The target is a DUF721 domain-containing protein from unclassified Acidobacteriota.

Target sequence: MRQFPAAGVNRLNEMVKAVRRRQGWGDISAVVDPPLRPEHPPVLRLEKSGTTLCVPIDVRAVEQAMRTGQESPLLVEIKQGFLRILKAAERREKVFRPAGPPRKGRSF

Starting minibinder sequence: SAEEAIENLYDMSVGIEFAKKYKGPAYVELNGRMKKLDLKEFKEEFEKNKKIAEKEAKDSPEVQELISEIEEDVKEVEQ

Predicted complex (target, then binder):
């Protein structure tokens, strides 16, 4: 049975912040929540311009980073999550116009 | 509403992509609920929400184009 330790969540959040900073995506809210159960994937919660997405992160990529230090698969997962919210927000604005200021922590 | 159905399409597209990539038993959070990873069910929910969005926004070519763009994204994942 897999367990997702608190140190893993902190490391994920640090990696998310680094990706956001490196790519210049400072207008995107991004937080990793610990899973409700240890066997569930952690979830990257993303918000931009009133659009929200919850993107599960593959547990195997997290395990590989923690066991071997090979972080490349996990970084790919995180970057893909950011690319998803960027595309969704851009498309939503073209069609529905901005929804106004972002709402706090509603979709998990 | 058409906007809600579009948001559900995005959620199902994320679920479909994860289900194709992750082959083991898992649960994912979609629409604020934990759901068992099931590619067939996610595709069925995608089609259901697509029909809702098409019906709700039959007079909006912009929404119809958005639906088509999301469908293209899903087809690329299925490749």
């Amino acid at each position: 049975m897999r367990q997702f330790p608190a140190a893993g969540v902190n490391r994920l959040n640090e990696m998310v912040k680094a990706v956001r900073r490196r790519q210049g995506w400072g207008d995107i809210s991004a937080v990793v929540d610990p899973p409700l159960r240890p066997e569930h994937p952690p979830v990257l919660r993303l918000e931009k311009s009133g659009t929200t997405l919850c993107v599960p992160i593959d547990v195997r990529a997290v395990e590989q980073a923690m066991r071997t230090g090979q972080e490349s698969p996990l970084l790919v997962e995180i970057k893909q999550g950011f690319l998803r919210i960027l595309k969704a927000a851009e498309r939503r604005e073209k069609v529905f116009r901005p929804a106004g200021p972002p709402r706090k922590g509603r979709s998990f | 509403s058409a906007e809600e159905a579009i948001e559900n399409l995005y959620d199902m597209s994320v679920g479909i992509e994860f289900a194709k990539k992750y082959k083991g038993p898992a649960y994912v959070e979609l629409n604020g609920r934990m759901k068992k990873l099931d590619l067939k069910e996610f595709k069925e929910e995608f089609e259901k929400n697509k029909k809702i969005a098409e019906k709700e926004a039959k007079d909006s070519p912009e929404v119809q184009e958005l639906i088509s763009e999301i469908e293209e994204d899903v087809k690329e994942v299925e490749q």

All structures and binding effects described here are computed predictions, not measurements.

The first candidate, Gly32Asp, is expected to be a weaker binder than the starting design, which remains the baseline. Binder Gly32 lies in a loop with no stable target contact, so the contacts do not explain why the variant cannot be reliably placed on the target.

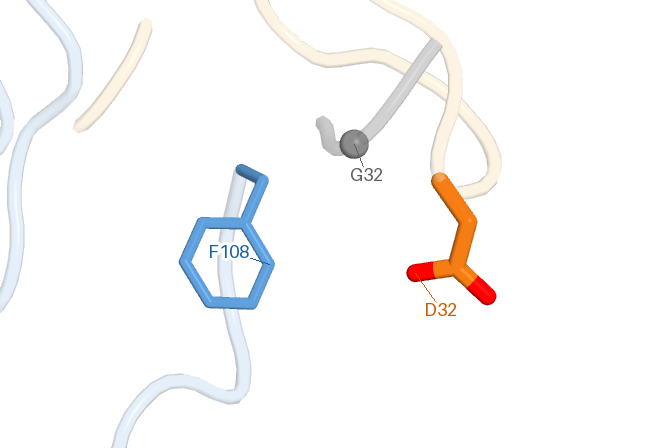
Gly32Asp overlaid on the baseline pose near target Phe108, with the old side chain gray, the new one orange and target residues blue. In every panel, a dashed line is a polar contact in that particular model; some don't hold up in repeat predictions, and the text doesn't count them.

Tyr10Leu, in the first helix, also gives a weaker predicted binder. The tyrosine rests against target Ala88, whereas the leucine variant has no dependable binding geometry. The smaller side chain may fill this space less well in this setting.

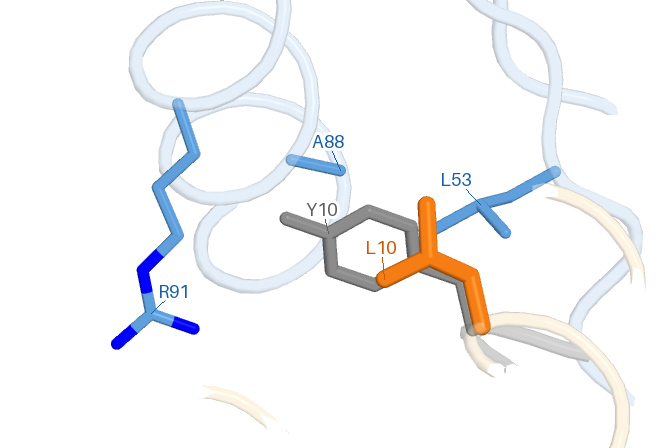
Tyr10Leu overlaid on the baseline pose, with target Leu53, Ala88 and Arg91.

With Glu69Asn, in the third helix, weaker binding is expected. The glutamate forms a salt bridge with target Arg91 that a neutral amide cannot reproduce, and the variant's placement is uncertain.

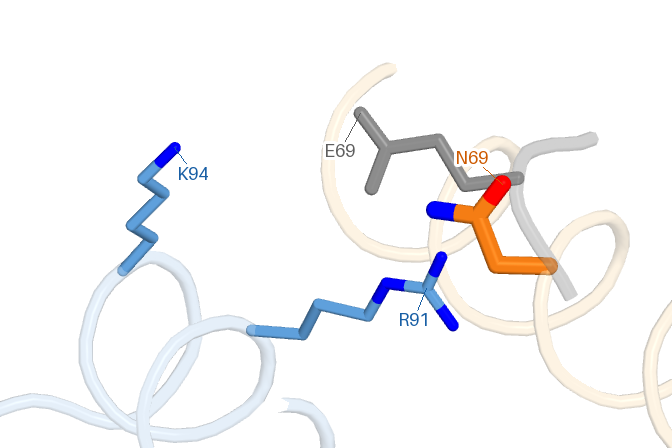
Glu69Asn beside target Arg91 and Lys94.

Glu69Asp is likewise expected to be a weaker binder, again without a reliable pose. Aspartate keeps the charge but is one methylene shorter, suggesting that pairing with target Arg91 requires reach as well as charge.

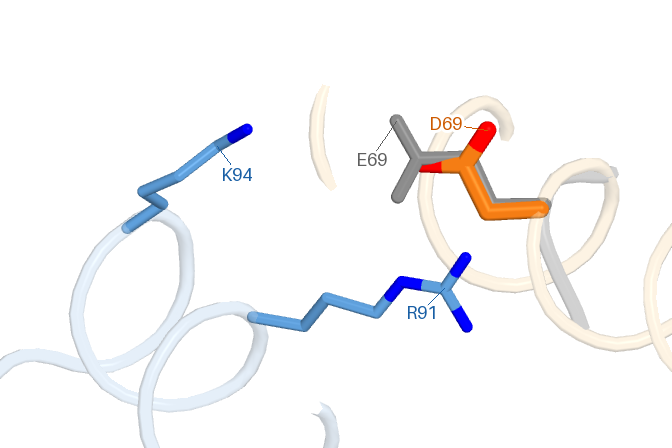
Glu69Asp overlaid on the baseline pose, with target Arg91 and Lys94.

Lys21Gly+Glu62Tyr lowers predicted binding. In the first helix, binder Lys21 pairs with target Glu77 and hydrogen-bonds to the backbone of target Arg60; in the third, binder Glu62 lies against target Val95. Glycine removes the charge and tends to destabilize helices, but the model is unsettled and neither substitution is tested alone.

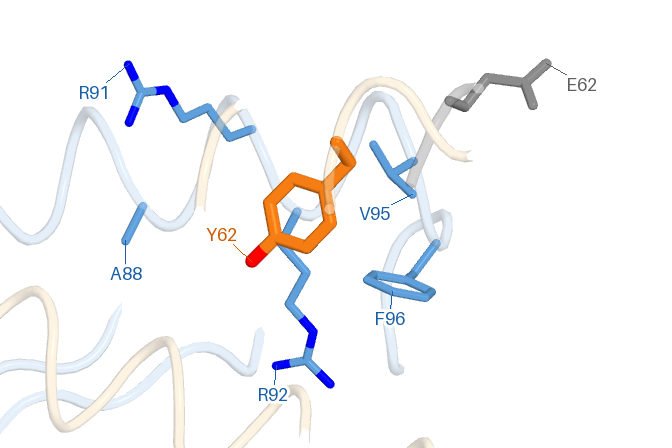
Glu62Tyr overlaid on the baseline pose, with target Arg91, Val95 and Phe96.

Asp11Asn, in the first helix, is expected to be a much stronger binder and becomes the baseline. The aspartate only grazes target Leu53, while asparagine hydrogen-bonds to the backbone of Cys54 in a target strand. An amide can donate a hydrogen bond and carries no charge to bury, which plausibly suits this backbone. The binder also shifts: its Tyr10 meets target Arg91, and its Tyr22 and Tyr27 hydrogen-bond to target Glu77 and the Glu39 backbone, respectively. Binder Val63 and Leu66 give up some packing.

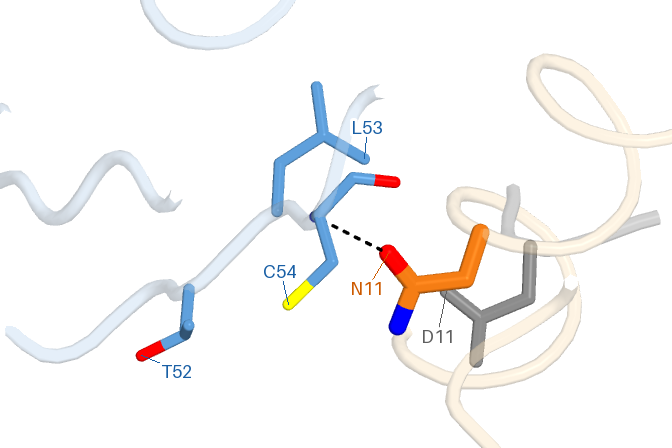
Asp11Asn with target Thr52, Leu53 and Cys54.

Asn11Leu yields a much weaker predicted binder than this new baseline. Leucine touches target Phe108 but cannot make the side-chain hydrogen bond to the Cys54 backbone. The pose moves, and binder Val14 leaves target Leu53 and Val55. Asparagine's advantage therefore seems to involve hydrogen bonding, beyond the mere removal of charge.

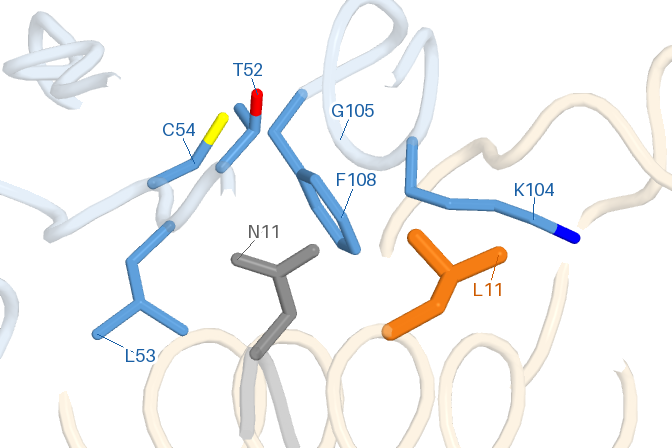
Asn11Leu with target Thr52, Leu53, Cys54 and Phe108.

For Tyr10Phe+Glu69Ile, much weaker binding is expected. In the baseline, binder Tyr10 contacts target Ala88 and Arg91, and binder Glu69 pairs with target Lys87 and Arg91. The candidate strips both a hydroxyl and a carboxylate from beside this basic helix and finds no trustworthy pose; either loss could be responsible.

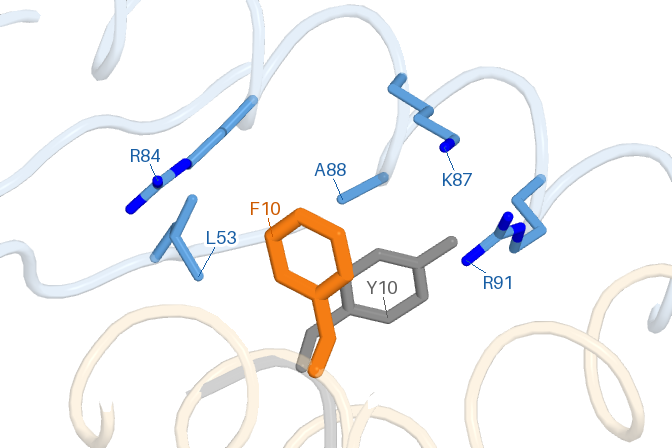
Tyr10Phe overlaid on the baseline pose, with target Lys87, Ala88 and Arg91.

Ala2Pro+Tyr10Leu is expected to be a far weaker binder. Proline, at the start of the first helix, loses alanine's contact with target Phe96, while leucine trades target Ala88 for Arg92 and keeps Arg91. The binder shifts, breaking its Glu3 salt bridge to target Arg92 and its Asn11 hydrogen bond to target Cys54, losses that probably contribute.

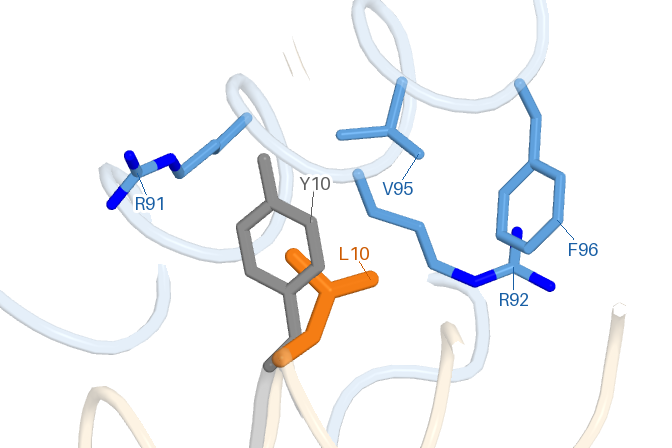
Tyr10Leu with the baseline binder overlaid on the new pose, near target Arg91, Arg92, Val95 and Phe96.

Tyr10Leu alone, now on the Asn11 baseline, sharply reduces predicted binding, so the proline is not needed for a large decline. Leucine again contacts target Arg91 and Arg92 and leaves Ala88. Binder Tyr27 loses its hydrogen bond to the target Glu39 backbone, and binder Glu65 its salt bridge with target Arg91.

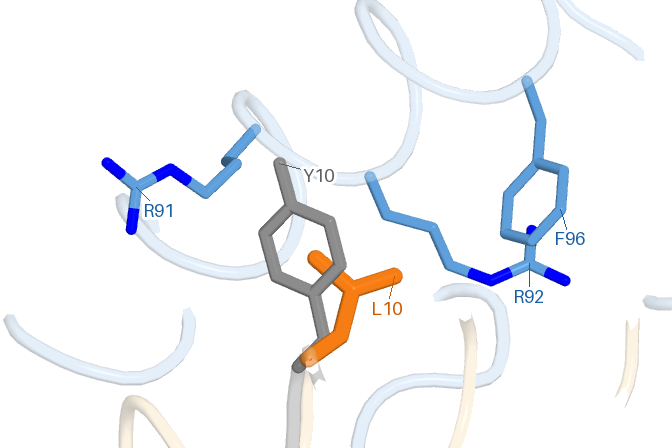
Tyr10Leu with the baseline binder overlaid on the new pose, near target Arg91, Arg92 and Phe96.

Ile6Phe, in the first helix, is expected to be a stronger binder and joins Asp11Asn in the baseline. Isoleucine reaches only target Phe96, whereas phenylalanine also lies against Arg91, Arg92 and Val95. The broad ring probably covers more of the nonpolar surface formed by these residues, including the arginine stems. Binder Glu62 also gains contact with target Val95.

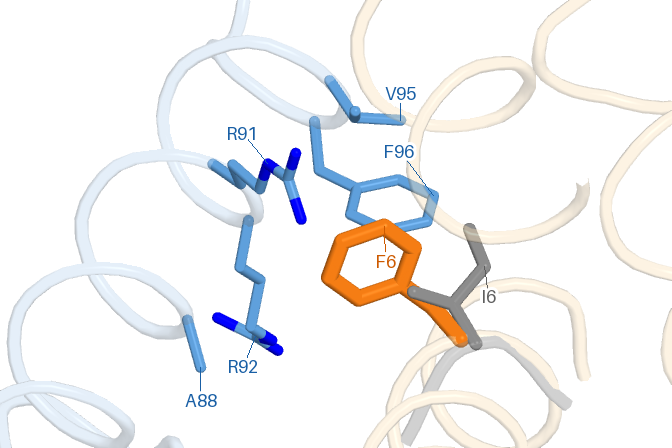
Ile6Phe among target Ala88, Arg91, Arg92, Val95 and Phe96.

A much weaker binder is predicted for Tyr27Leu+Glu69Trp. In the binder's first strand, leucine retains the tyrosine's contacts with target His40 and Pro41 but loses Pro56. Tryptophan forfeits the salt bridge to target Arg91 and finds no lasting partner. New contacts through binder Asn11 and Met34 apparently do not compensate.

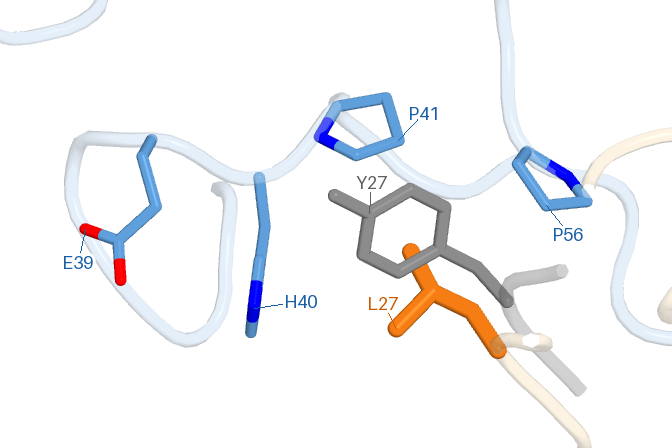
Tyr27Leu with target Glu39, His40, Pro41 and Pro56.

Glu29Phe, in the first strand, is expected to be a comparable binder and is not carried forward. The ring keeps glutamate's contact with target Cys54 and adds Thr52. Binder Asn11 gains a hydrogen bond to the target Thr52 backbone and binder Met34 reaches Cys54, while binder Glu65 leaves target Arg91. Added contacts thus need not raise predicted affinity.

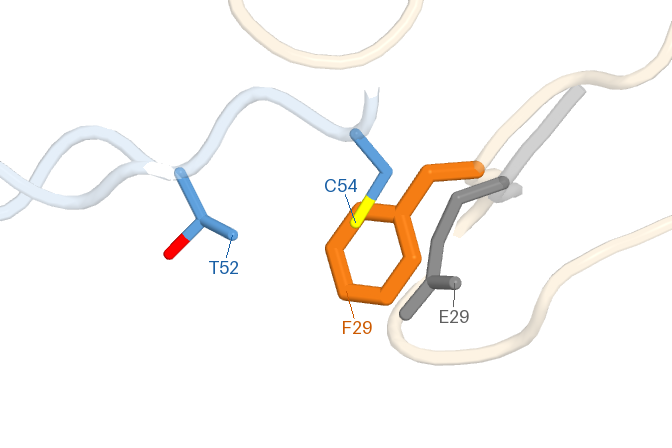
Glu29Phe beside target Thr52 and Cys54.

Phe6Tyr+Leu66Gln greatly weakens predicted binding and leaves the pose unresolved. In the baseline, binder Phe6 sits among target Arg91, Arg92, Val95 and Phe96, while Leu66, in the binder's third helix, only brushes Arg91. Both substitutions add polarity, which could disturb the interface or the binder's own packing, but their effects cannot be separated.

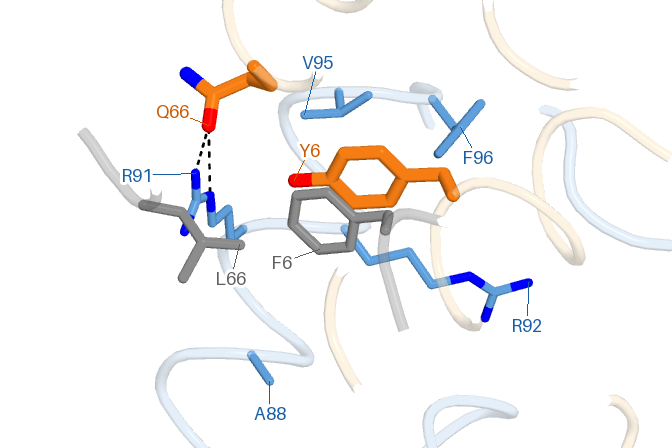
Phe6Tyr+Leu66Gln with target Ala88, Arg91, Arg92, Val95 and Phe96.

Asn11Met+Tyr22Phe, both in the first helix, is expected to be a much weaker binder, with no reliable placement. Methionine cannot replace the amide's hydrogen bond to target Cys54, and phenylalanine removes the hydroxyl from a ring lying against target Asp58. The result agrees with Asn11Leu, although Tyr22Phe may contribute.

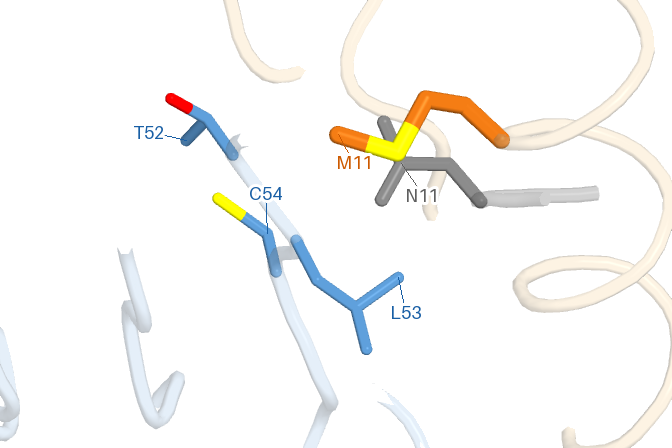
Asn11Met with target Thr52, Leu53 and Cys54.

Tyr10Leu+Glu29Ser is expected to be a stronger binder and becomes the baseline. Leucine gives up the tyrosine's packing and hydrogen bond with target Arg91 but here stays against Ala88, and serine preserves the contact with target Cys54. Binder Asn11 adds a hydrogen bond to the target Thr52 backbone, binder Met34 meets Cys54, and binder Glu62 pairs with target Arg91 as binder Glu65 loses its packing there. Because Tyr10Leu alone is unfavorable on earlier baselines, its effect may depend on Ser29, Phe6 or both; alternatively, serine may outweigh a continuing cost.

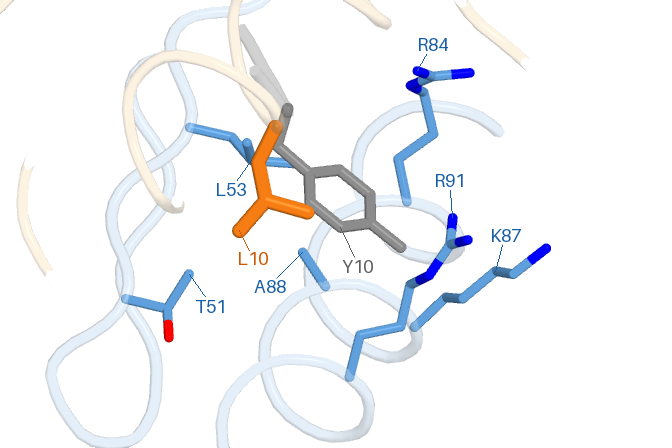
Tyr10Leu with target Leu53, Arg84, Lys87, Ala88 and Arg91.

The best design overall carries Ile6Phe+Tyr10Leu+Asp11Asn+Glu29Ser. Its interface is modelled with confidence, and it is expected to be a much stronger binder than the starting design.

Final sequence: SAEEAFENLLNMSVGIEFAKKYKGPAYVSLNGRMKKLDLKEFKEEFEKNKKIAEKEAKDSPEVQELISEIEEDVKEVEQ

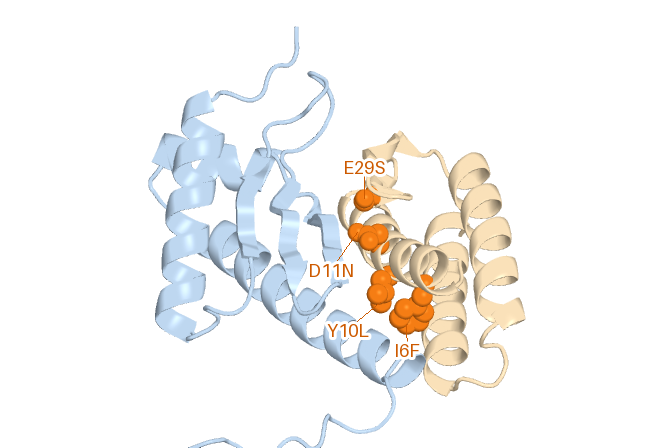
The final complex, with the target pale blue, the binder pale orange and side chains that differ from the start as orange spheres.

The predictions favor a binder whose first helix engages both the target's strand at Thr52 to Cys54 and its helical surface from Arg84 to Phe96. The clearest preferences are asparagine at binder position 11, a neutral amide that hydrogen-bonds to the strand backbone, and phenylalanine at position 6, a nonpolar ring against target Val95 and Phe96. Binder position 69 favors glutamate, with the charge and length to reach target Arg91. The best design also keeps Lys21 opposite target Glu77 and Tyr27 against target His40, Pro41 and Pro56, though neither is varied alone.

Binder position 29 accepts side chains of quite different sizes, while position 10 depends on context, contacting target Ala88 in every baseline. The predictions argue against acidic or hydrophobic residues at position 11, shorter or uncharged residues at 69, aspartate at 32, and leucine at 10 without the accompanying substitutions.